# A helical minibinder against an archaeal archease protein

Target, an archease domain-containing protein from Archaea: MIPKERYVALEHTTDAYLEAYGLTLEEAFGNAAYALMSTLVDINRVEKTTEGILSAEGHDLESLLYNWLETVLLRATVDMHVMSDFDVKLTRKGDDLALTAKTRGEILVPEKHHPKVEVKAATYHQMEIKKADGKYVLRFILDL

Starting binder, 71 residues: MSERSRRDEELYRALKEILRSDEGFAELREEYERTGEYPPFFRRFYDLITNPRIKERAELYAKKILTLSRR

The predicted pose of the binder on its target:
Amino acid sequence: MIPKERYVALEHTTDAYLEAYGLTLEEAFGNAAYALMSTLVDINRVEKTTEGILSAEGHDLESLLYNWLETVLLRATVDMHVMSDFDVKLTRKGDDLALTAKTRGEILVPEKHHPKVEVKAATYHQMEIKKADGKYVLRFILDL
Amino acid sequence: MSERSRRDEELYRALKEILRSDEGFAELREEYERTGEYPPFFRRFYDLITNPRIKERAELYAKKILTLSRR
Repeated sequence: MIPKERYVALEHTTDAYLEAYGLTLEEAFGNAAYALMSTLVDINRVEKTTEGILSAEGHDLESLLYNWLETVLLRATVDMHVMSDFDVKLTRKGDDLALTAKTRGEILVPEKHHPKVEVKAATYHQMEIKKADGKYVLRFILDL
Repeated sequence: MSERSRRDEELYRALKEILRSDEGFAELREEYERTGEYPPFFRRFYDLITNPRIKERAELYAKKILTLSRR
């Protein structure tokens, strides 16, 4: 059975290996961003006081997921804006895919959000996008 | 449009691979700390990319790499 959680962490020796779920692709992409943020900070301590907009594009679902995860990573680690809520919309642009997300979060406060590990990049390594038991399943590795 | 965007994405991907390598990371950090400028390999890729959103992503990614505490 697919878990009820937004995501689970899978066993890996050196990197973060994550699996995110959703009844729609949009929900699953949001939960993938949530999984990434949970790797970076104590996400339950991130208040939803500031709204933002993020976007990404890809030529297929895998490249879209990769670019989406990279966009979230850069927002959190360069702009120091941590996020705990993602309202994702996917659209088709010709042969390409586009993603727009409304995000909610706040500026990083280390004493509040408790940074966990450094993430160098999202990767294509062992990335998998599938539908199982009526749910979308997104599996990916973050390079630590 | 789509074809040009794909070429810019490939250039950005290649740049990221260099920036993640030990040699590229060291060159970026050394040059940026010494001069406040990005190294020649970065500028070459940056000038070839035509899409301004992808140029912006490349600058953000270089900044991300500079935030890493690796030795």

The site centred on a target helix carrying Tyr66, the acidic Glu70, and the nonpolar Leu74 and Val78. From binder helix 1, Tyr12 and Lys16 engaged target Glu70, while Arg20 paired with target Asp143. From binder helix 4, Arg53 and Arg57 formed salt bridges with target Glu57 and Glu70, respectively, and Leu60, Lys63 and Lys64 covered the nonpolar patch.

All structures and effects on binding were computed, not measured in a laboratory. Each design changed the binder of the baseline, the best design up to that point, and was compared with it.

## 1. N51S

Binder Asn51 lay in a loop, with no lasting target contact. Serine was predicted to improve binding and entered the baseline. It made no stable contact either, so the contacts left the gain unexplained.

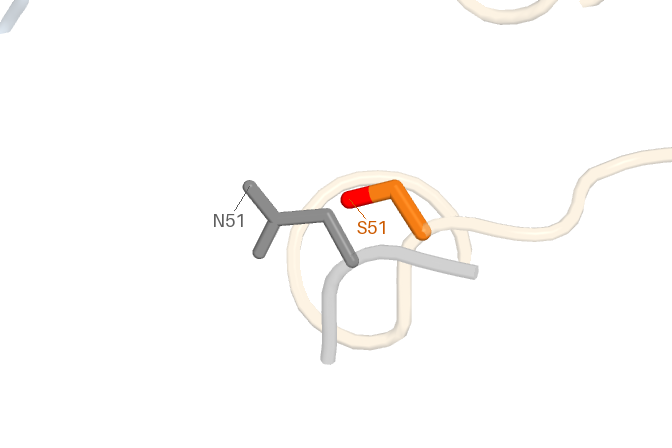
N51S, with the old side chain gray and the new one orange; target residues, blue in other close-ups, were too distant to draw. In every panel, a dashed line is a polar contact in that particular model; some don't hold up in repeat predictions, and the text doesn't count them.

## 2. S69P

Binder Ser69, late in helix 4, hydrogen-bonded to target Glu118 through both backbone and side chain. Predicted affinity decreased with proline, and serine stayed. Pro69 only grazed Glu118, and binder Arg20 lost its packing against target Ala121. Proline has neither a backbone NH nor a hydroxyl, which probably explained the lost bonds.

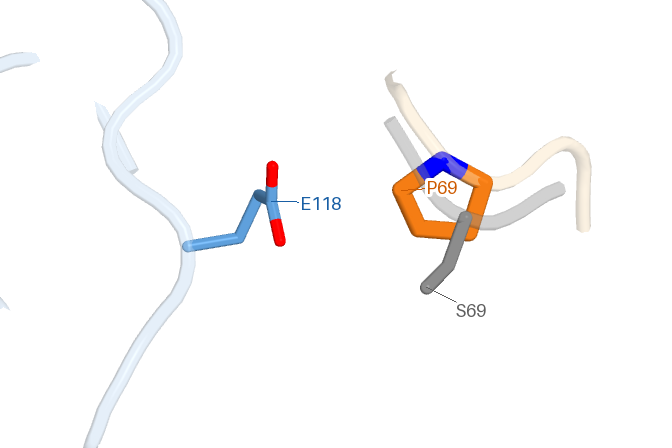
S69P beside target Glu118.

## 3. L68K + S69H + R71Y

At the binder's C-terminal end, Leu68 rested on target Glu118 and Lys120, Ser69 bonded to Glu118, and Arg71 lay near the like-charged Lys120. The calculation strongly disfavored the combination, which was dropped. No reliable binding arrangement emerged. Lys68 may have been repelled by target Lys120, but its effect was not isolated.

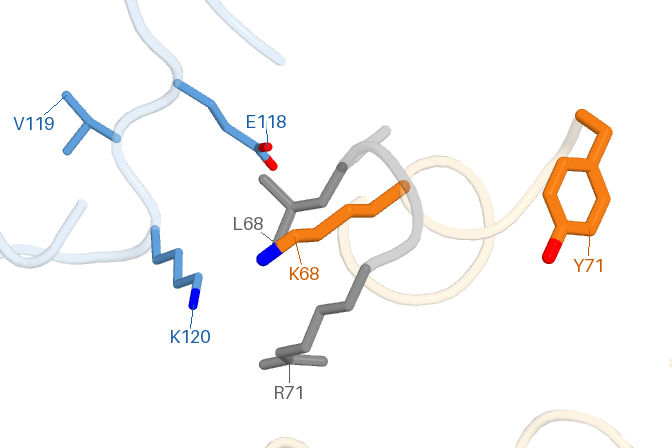
L68K and R71Y near target Glu118, Val119 and Lys120.

## 4. Y61R

Tyr61, in binder helix 4, lightly touched target Glu70, Leu74, Lys120 and Ala121. Arginine was predicted to impair binding severely and was not kept. The binder could no longer be placed with confidence. Such light contacts hardly explained the loss; perhaps the ring helped position helix 4 in this version of the binder.

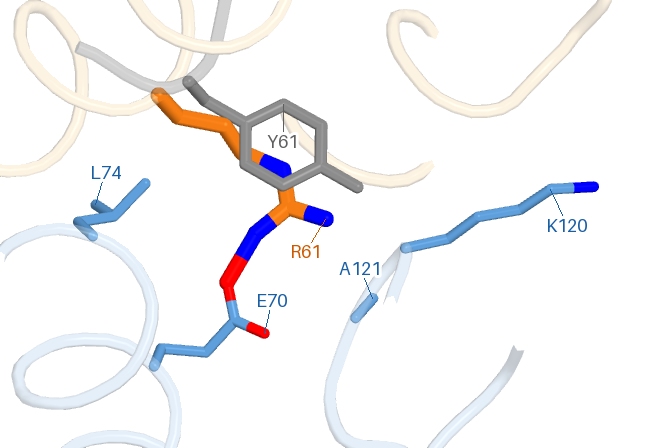
Y61R among target Glu70, Leu74, Lys120 and Ala121.

## 5. F25Q + E31R + R57L

Binder Phe25 and Glu31, in helix 2, had no persistent target contacts, whereas Arg57 paired with target Glu70. Predicted affinity increased, and all three changes joined the baseline.

Leu57 packed against target Asn67, Glu70 and Thr71, while Gln25 and Arg31 stayed off the interface. The pose shifted: binder Ser5 reached target Asp96, binder Arg6 and Glu9 reached target His59, and binder Lys64 and Leu68 lost some packing. Trading a salt bridge for compact nonpolar packing may have seated the binder better, although the helix 2 changes could also have contributed.

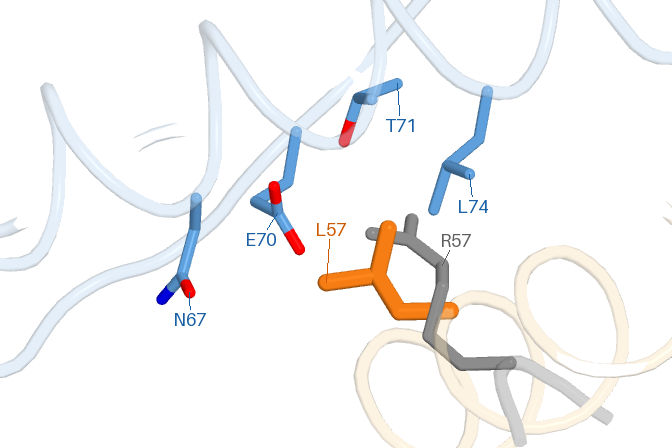
R57L with target Asn67, Glu70, Thr71 and Leu74.

## 6. R13Y + I54E + Y61R

Binder Arg13, in helix 1, lay against target Tyr66 and Tyr124. In helix 4, Ile54 brushed target Asn67, and Tyr61 now packed against target Leu74 and hydrogen-bonded to the target's Lys120 backbone. Predicted affinity decreased sharply, and the baseline stood. With no dependable pose, the loss could not be traced to any one contact.

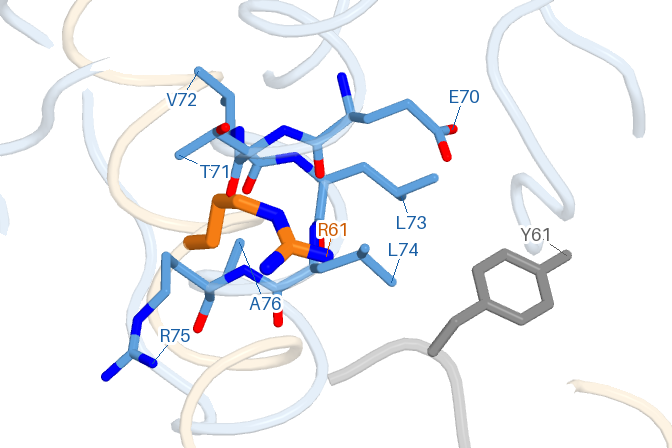
Y61R, overlaid on the baseline pose, beside target Glu70 through Ala76.

## 7. R53S + Y61R

Binder Arg53 hydrogen-bonded to target Ser55 and lay across it and Glu57; binder Tyr61 met target Leu74 and Lys120. Replacing both was predicted to diminish binding greatly, and neither change was retained. The binder's placement became uncertain, possibly because helix 4 lost two supports at once.

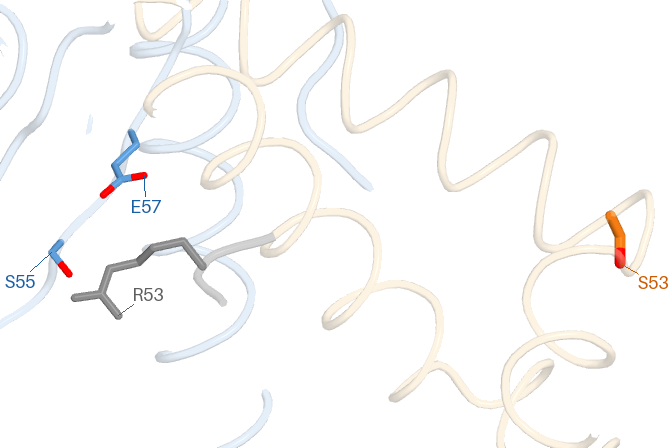
R53S, overlaid on the baseline pose, near target Ser55 and Glu57.

## 8. I54E + Y61R

This design replaced binder Ile54, at the edge of target Asn67, and Tyr61, on target Leu74, while retaining Arg13. It was strongly disfavored by the calculation and discarded. Again no trustworthy pose formed, so a loss like that of design 6 did not require R13Y.

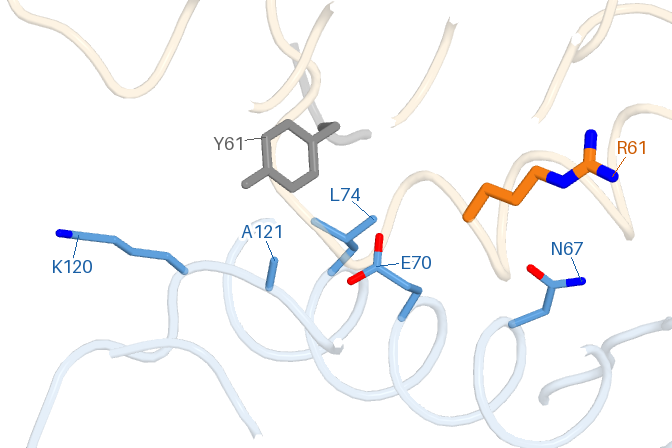
Y61R, overlaid on the baseline pose, with target Asn67, Glu70, Leu74 and Lys120.

## 9. Y61R

The single change was repeated on the baseline containing Leu57, where binder Tyr61 contacted target Leu74 and the Lys120 backbone. Predicted affinity decreased steeply, and tyrosine stayed. The complex was poorly defined, suggesting that a positive charge near target Glu70 could not by itself make up for the ring.

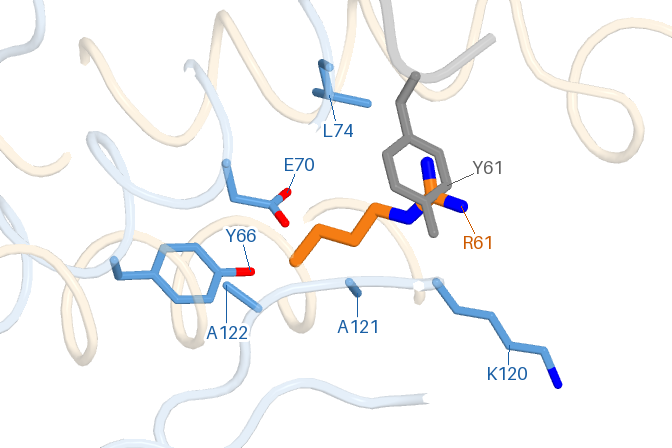
Y61R, overlaid on the baseline pose, with target Tyr66, Glu70, Leu74 and Lys120.

## 10. I54E

Binder Ile54 made only glancing contact with target Asn67. Glutamate alone was predicted to impair binding severely and was rejected. No reliable pose remained. A carboxylate may have been unwelcome near the target's acidic residues, or isoleucine may have supported the binder's own fold.

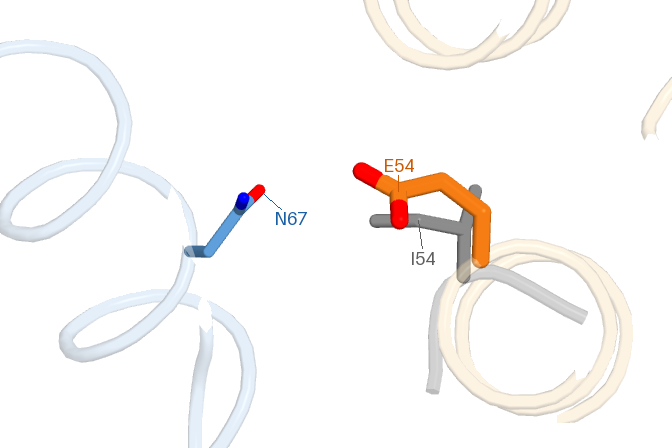
I54E beside target Asn67.

## 11. R13Y + R53S + Y61R

Binder Arg13 had rested on target Tyr66 and Tyr124, Arg53 on target Ser55 and Glu57, and Tyr61 on target Leu74. The calculation heavily disfavored their replacement, leaving the baseline unchanged. The binder found no convincing position. Since Y61R alone had done the same, little could be inferred about its companions.

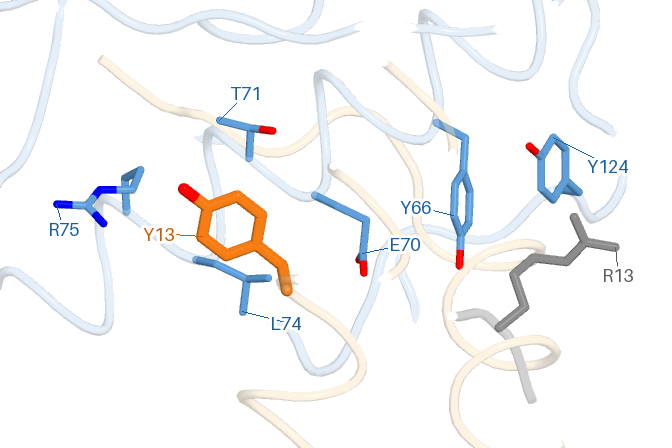
R13Y, overlaid on the baseline pose, with target residues including Tyr66, Glu70 and Tyr124.

## 12. I54E + Y61R + S69P

Binder Ile54 and Tyr61 bordered target Asn67 and Leu74, respectively, while Ser69 no longer had a regular target partner. A large decrease in predicted affinity ruled the design out. Its pose was unresolved, and either I54E or Y61R could have accounted for that without the proline.

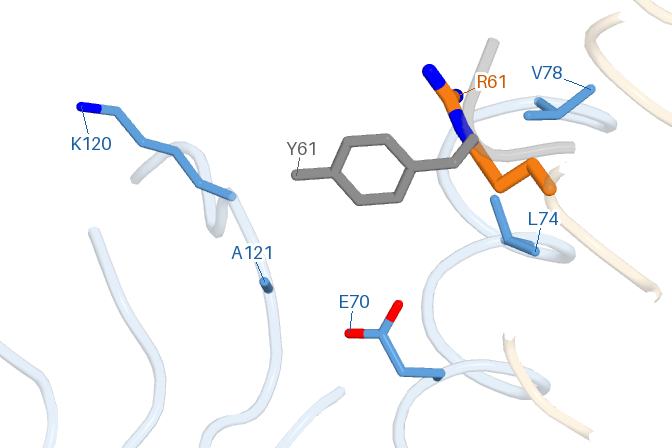
Y61R with target Glu70, Leu74, Val78, Lys120 and Ala121.

## 13. K16A + R43Q + K64Y

Binder Lys16 formed a salt bridge with target Glu70 and hydrogen bonds to target Tyr66 and the Ala122 backbone. Binder Lys64 contacted target Leu74 and the backbone of Val119 and Lys120; Arg43, in binder helix 3, had no stable target contact. The changes were predicted to diminish binding and were not kept.

The binder adopted a different pose, with Ala16 grazing target Val78 and Tyr64 against target Thr77, Met80, Leu108 and Pro115. The new aromatic packing probably failed to offset the loss of the Lys16 polar network.

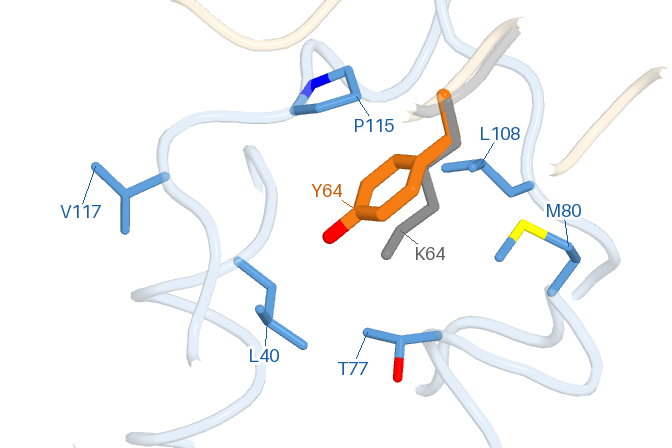
K64Y near target Thr77, Met80, Leu108 and Pro115, with the old binder laid onto the new pose.

## 14. R53S

Binder Arg53 reached target strand residues Ser55 and Glu57. With serine, predicted affinity decreased, so arginine remained. Ser53 scarcely reached Glu57, and binder Lys63 lost contact with target Val78. Serine was probably too short to span the gap to the strand.

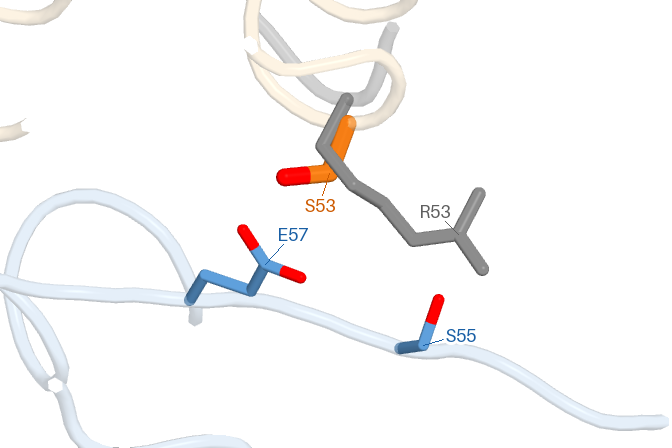
R53S opposite target Ser55 and Glu57.

## 15. R13Y + L48G

Binder Arg13 packed against target Tyr66 and Tyr124, while Leu48, in binder helix 3, made no sustained target contact. The pair was predicted to impair binding greatly and was set aside.

Tyr13 only skimmed target Tyr66, and Gly48 stayed off the interface. Binder Lys64 gained a salt bridge to target Glu118, but binder Glu56 and Leu60 lost target Arg75, and binder Tyr12 lost its packing on target Glu70. Flexible arginine may have fitted the two target rings better, though the changes were not separated.

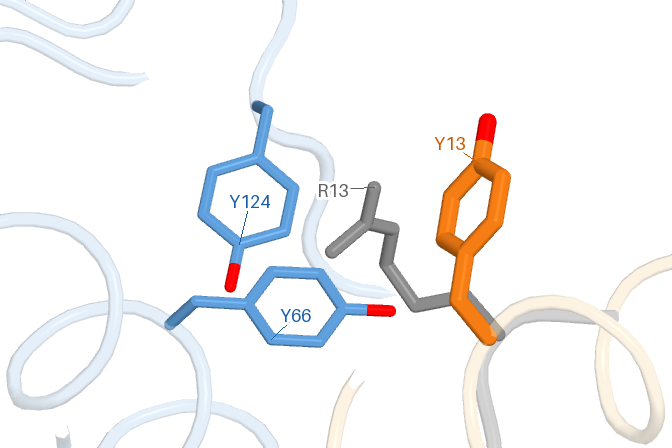
R13Y beside target Tyr66 and Tyr124.

## 16. L48G + Y61R

Binder Leu48 had no regular target partner, and Tyr61 contacted target Leu74 and the Lys120 backbone. Together the changes were predicted to boost binding greatly, and both entered the baseline.

Arg61 preserved both contacts and added a salt bridge to target Glu70. Binder Lys64 moved from target Leu74 and Lys120 to Val78. Gly48 did not engage the target, yet Y61R had been strongly disfavored without it. Removing the leucine may have let the binder's helices settle so that arginine could reach Glu70. L48G was never tried alone.

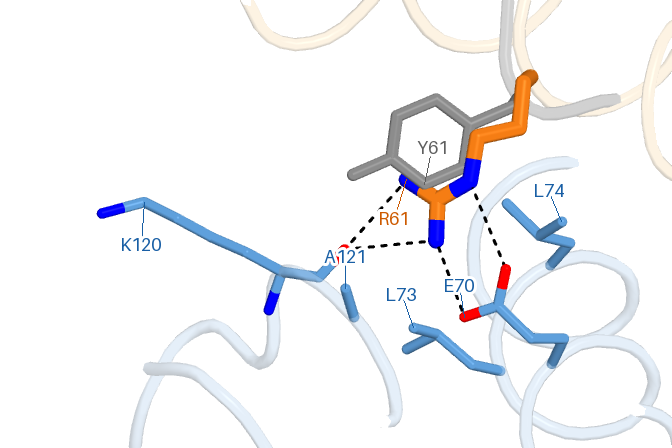
Y61R with target Glu70, Leu73, Leu74, Lys120 and Ala121.

## 17. K16Q + E56R

Binder Lys16 linked target Tyr66, Glu70 and Ala122, and Glu56, in binder helix 4, paired with target Arg75. Predicted affinity decreased sharply, and the baseline held.

Gln16 made only a hydrogen bond to Glu70, and Arg56 had no lasting partner. Binder Leu57 and Leu60 lost some packing, although binder Tyr12 gained target Tyr66 and binder Arg53 paired with target Glu57, near the like-charged Lys93. Neutralizing one charge and reversing another probably cost more than these adjustments returned.

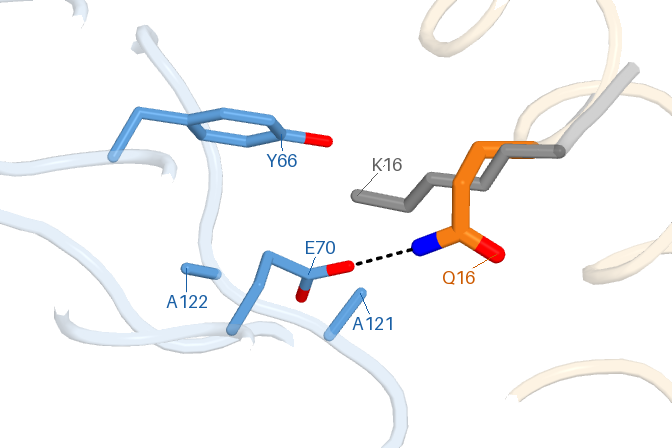
K16Q among target Tyr66, Glu70, Ala121 and Ala122.

## 18. K16A + R61Y + K64Y

Binder Lys16 and Arg61 both formed salt bridges with target Glu70, and binder Lys64 lay on target Val78. The calculation strongly disfavored this design, and it was not adopted.

In a different pose, Ala16 had no consistent contact, Tyr61 met target Thr77 and Met80, and Tyr64 met target Met80, Leu108 and Pro115. As in design 13, removing positive charge while adding aromatic surface may have drawn the binder toward another patch.

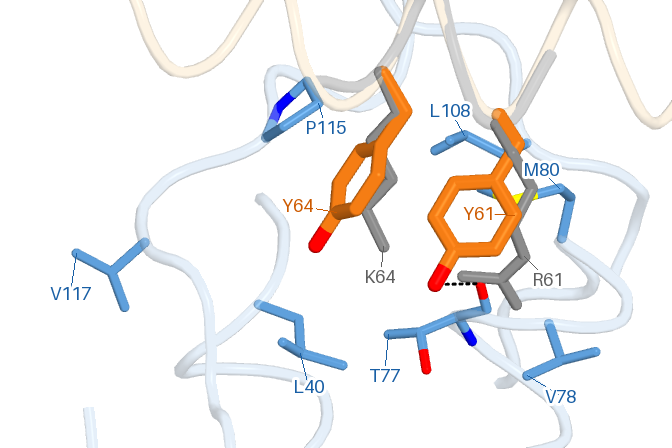
K64Y and R61Y near target Thr77, Met80, Leu108 and Pro115, with the old binder laid onto the new pose.

## The final design and the target's preferences

Design 16 was the best overall, with far higher predicted affinity than the start and a confidently modelled interface. It carried F25Q + E31R + L48G + N51S + R57L + Y61R.

Final binder: MSERSRRDEELYRALKEILRSDEGQAELRERYERTGEYPPFFRRFYDGITSPRIKELAELRAKKILTLSRR

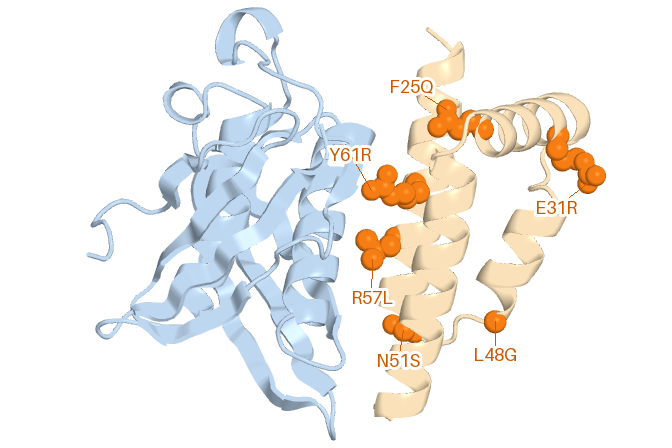
The final complex, with the target pale blue, the binder pale orange and side chains differing from the start as orange spheres.

The predictions favored a binder that surrounded target Glu70 with long cationic side chains at positions 16 and 61 and a hydrogen bond from Tyr12. Nonpolar packing lay alongside: binder Leu57 on target Asn67 and Thr71, binder Leu60 on target Leu74, and binder Lys63 and Lys64 on target Val78. At the margins, binder Arg13 lay on the target's tyrosines, Arg53 reached its strand, Arg20 and Glu56 complemented target Asp143 and Arg75, and Glu9 and Ser51 hydrogen-bonded to target His59 and Glu57.

The predictions argued against shortening binder Arg53, placing glutamate at 54 or, in the early pose, proline at 69. Every combination removing Arg13 or Lys16 was also disfavored. Finally, a suitable side chain depended on the scaffold behind it: arginine at binder position 61 was favored only with glycine at 48, a residue outside the interface.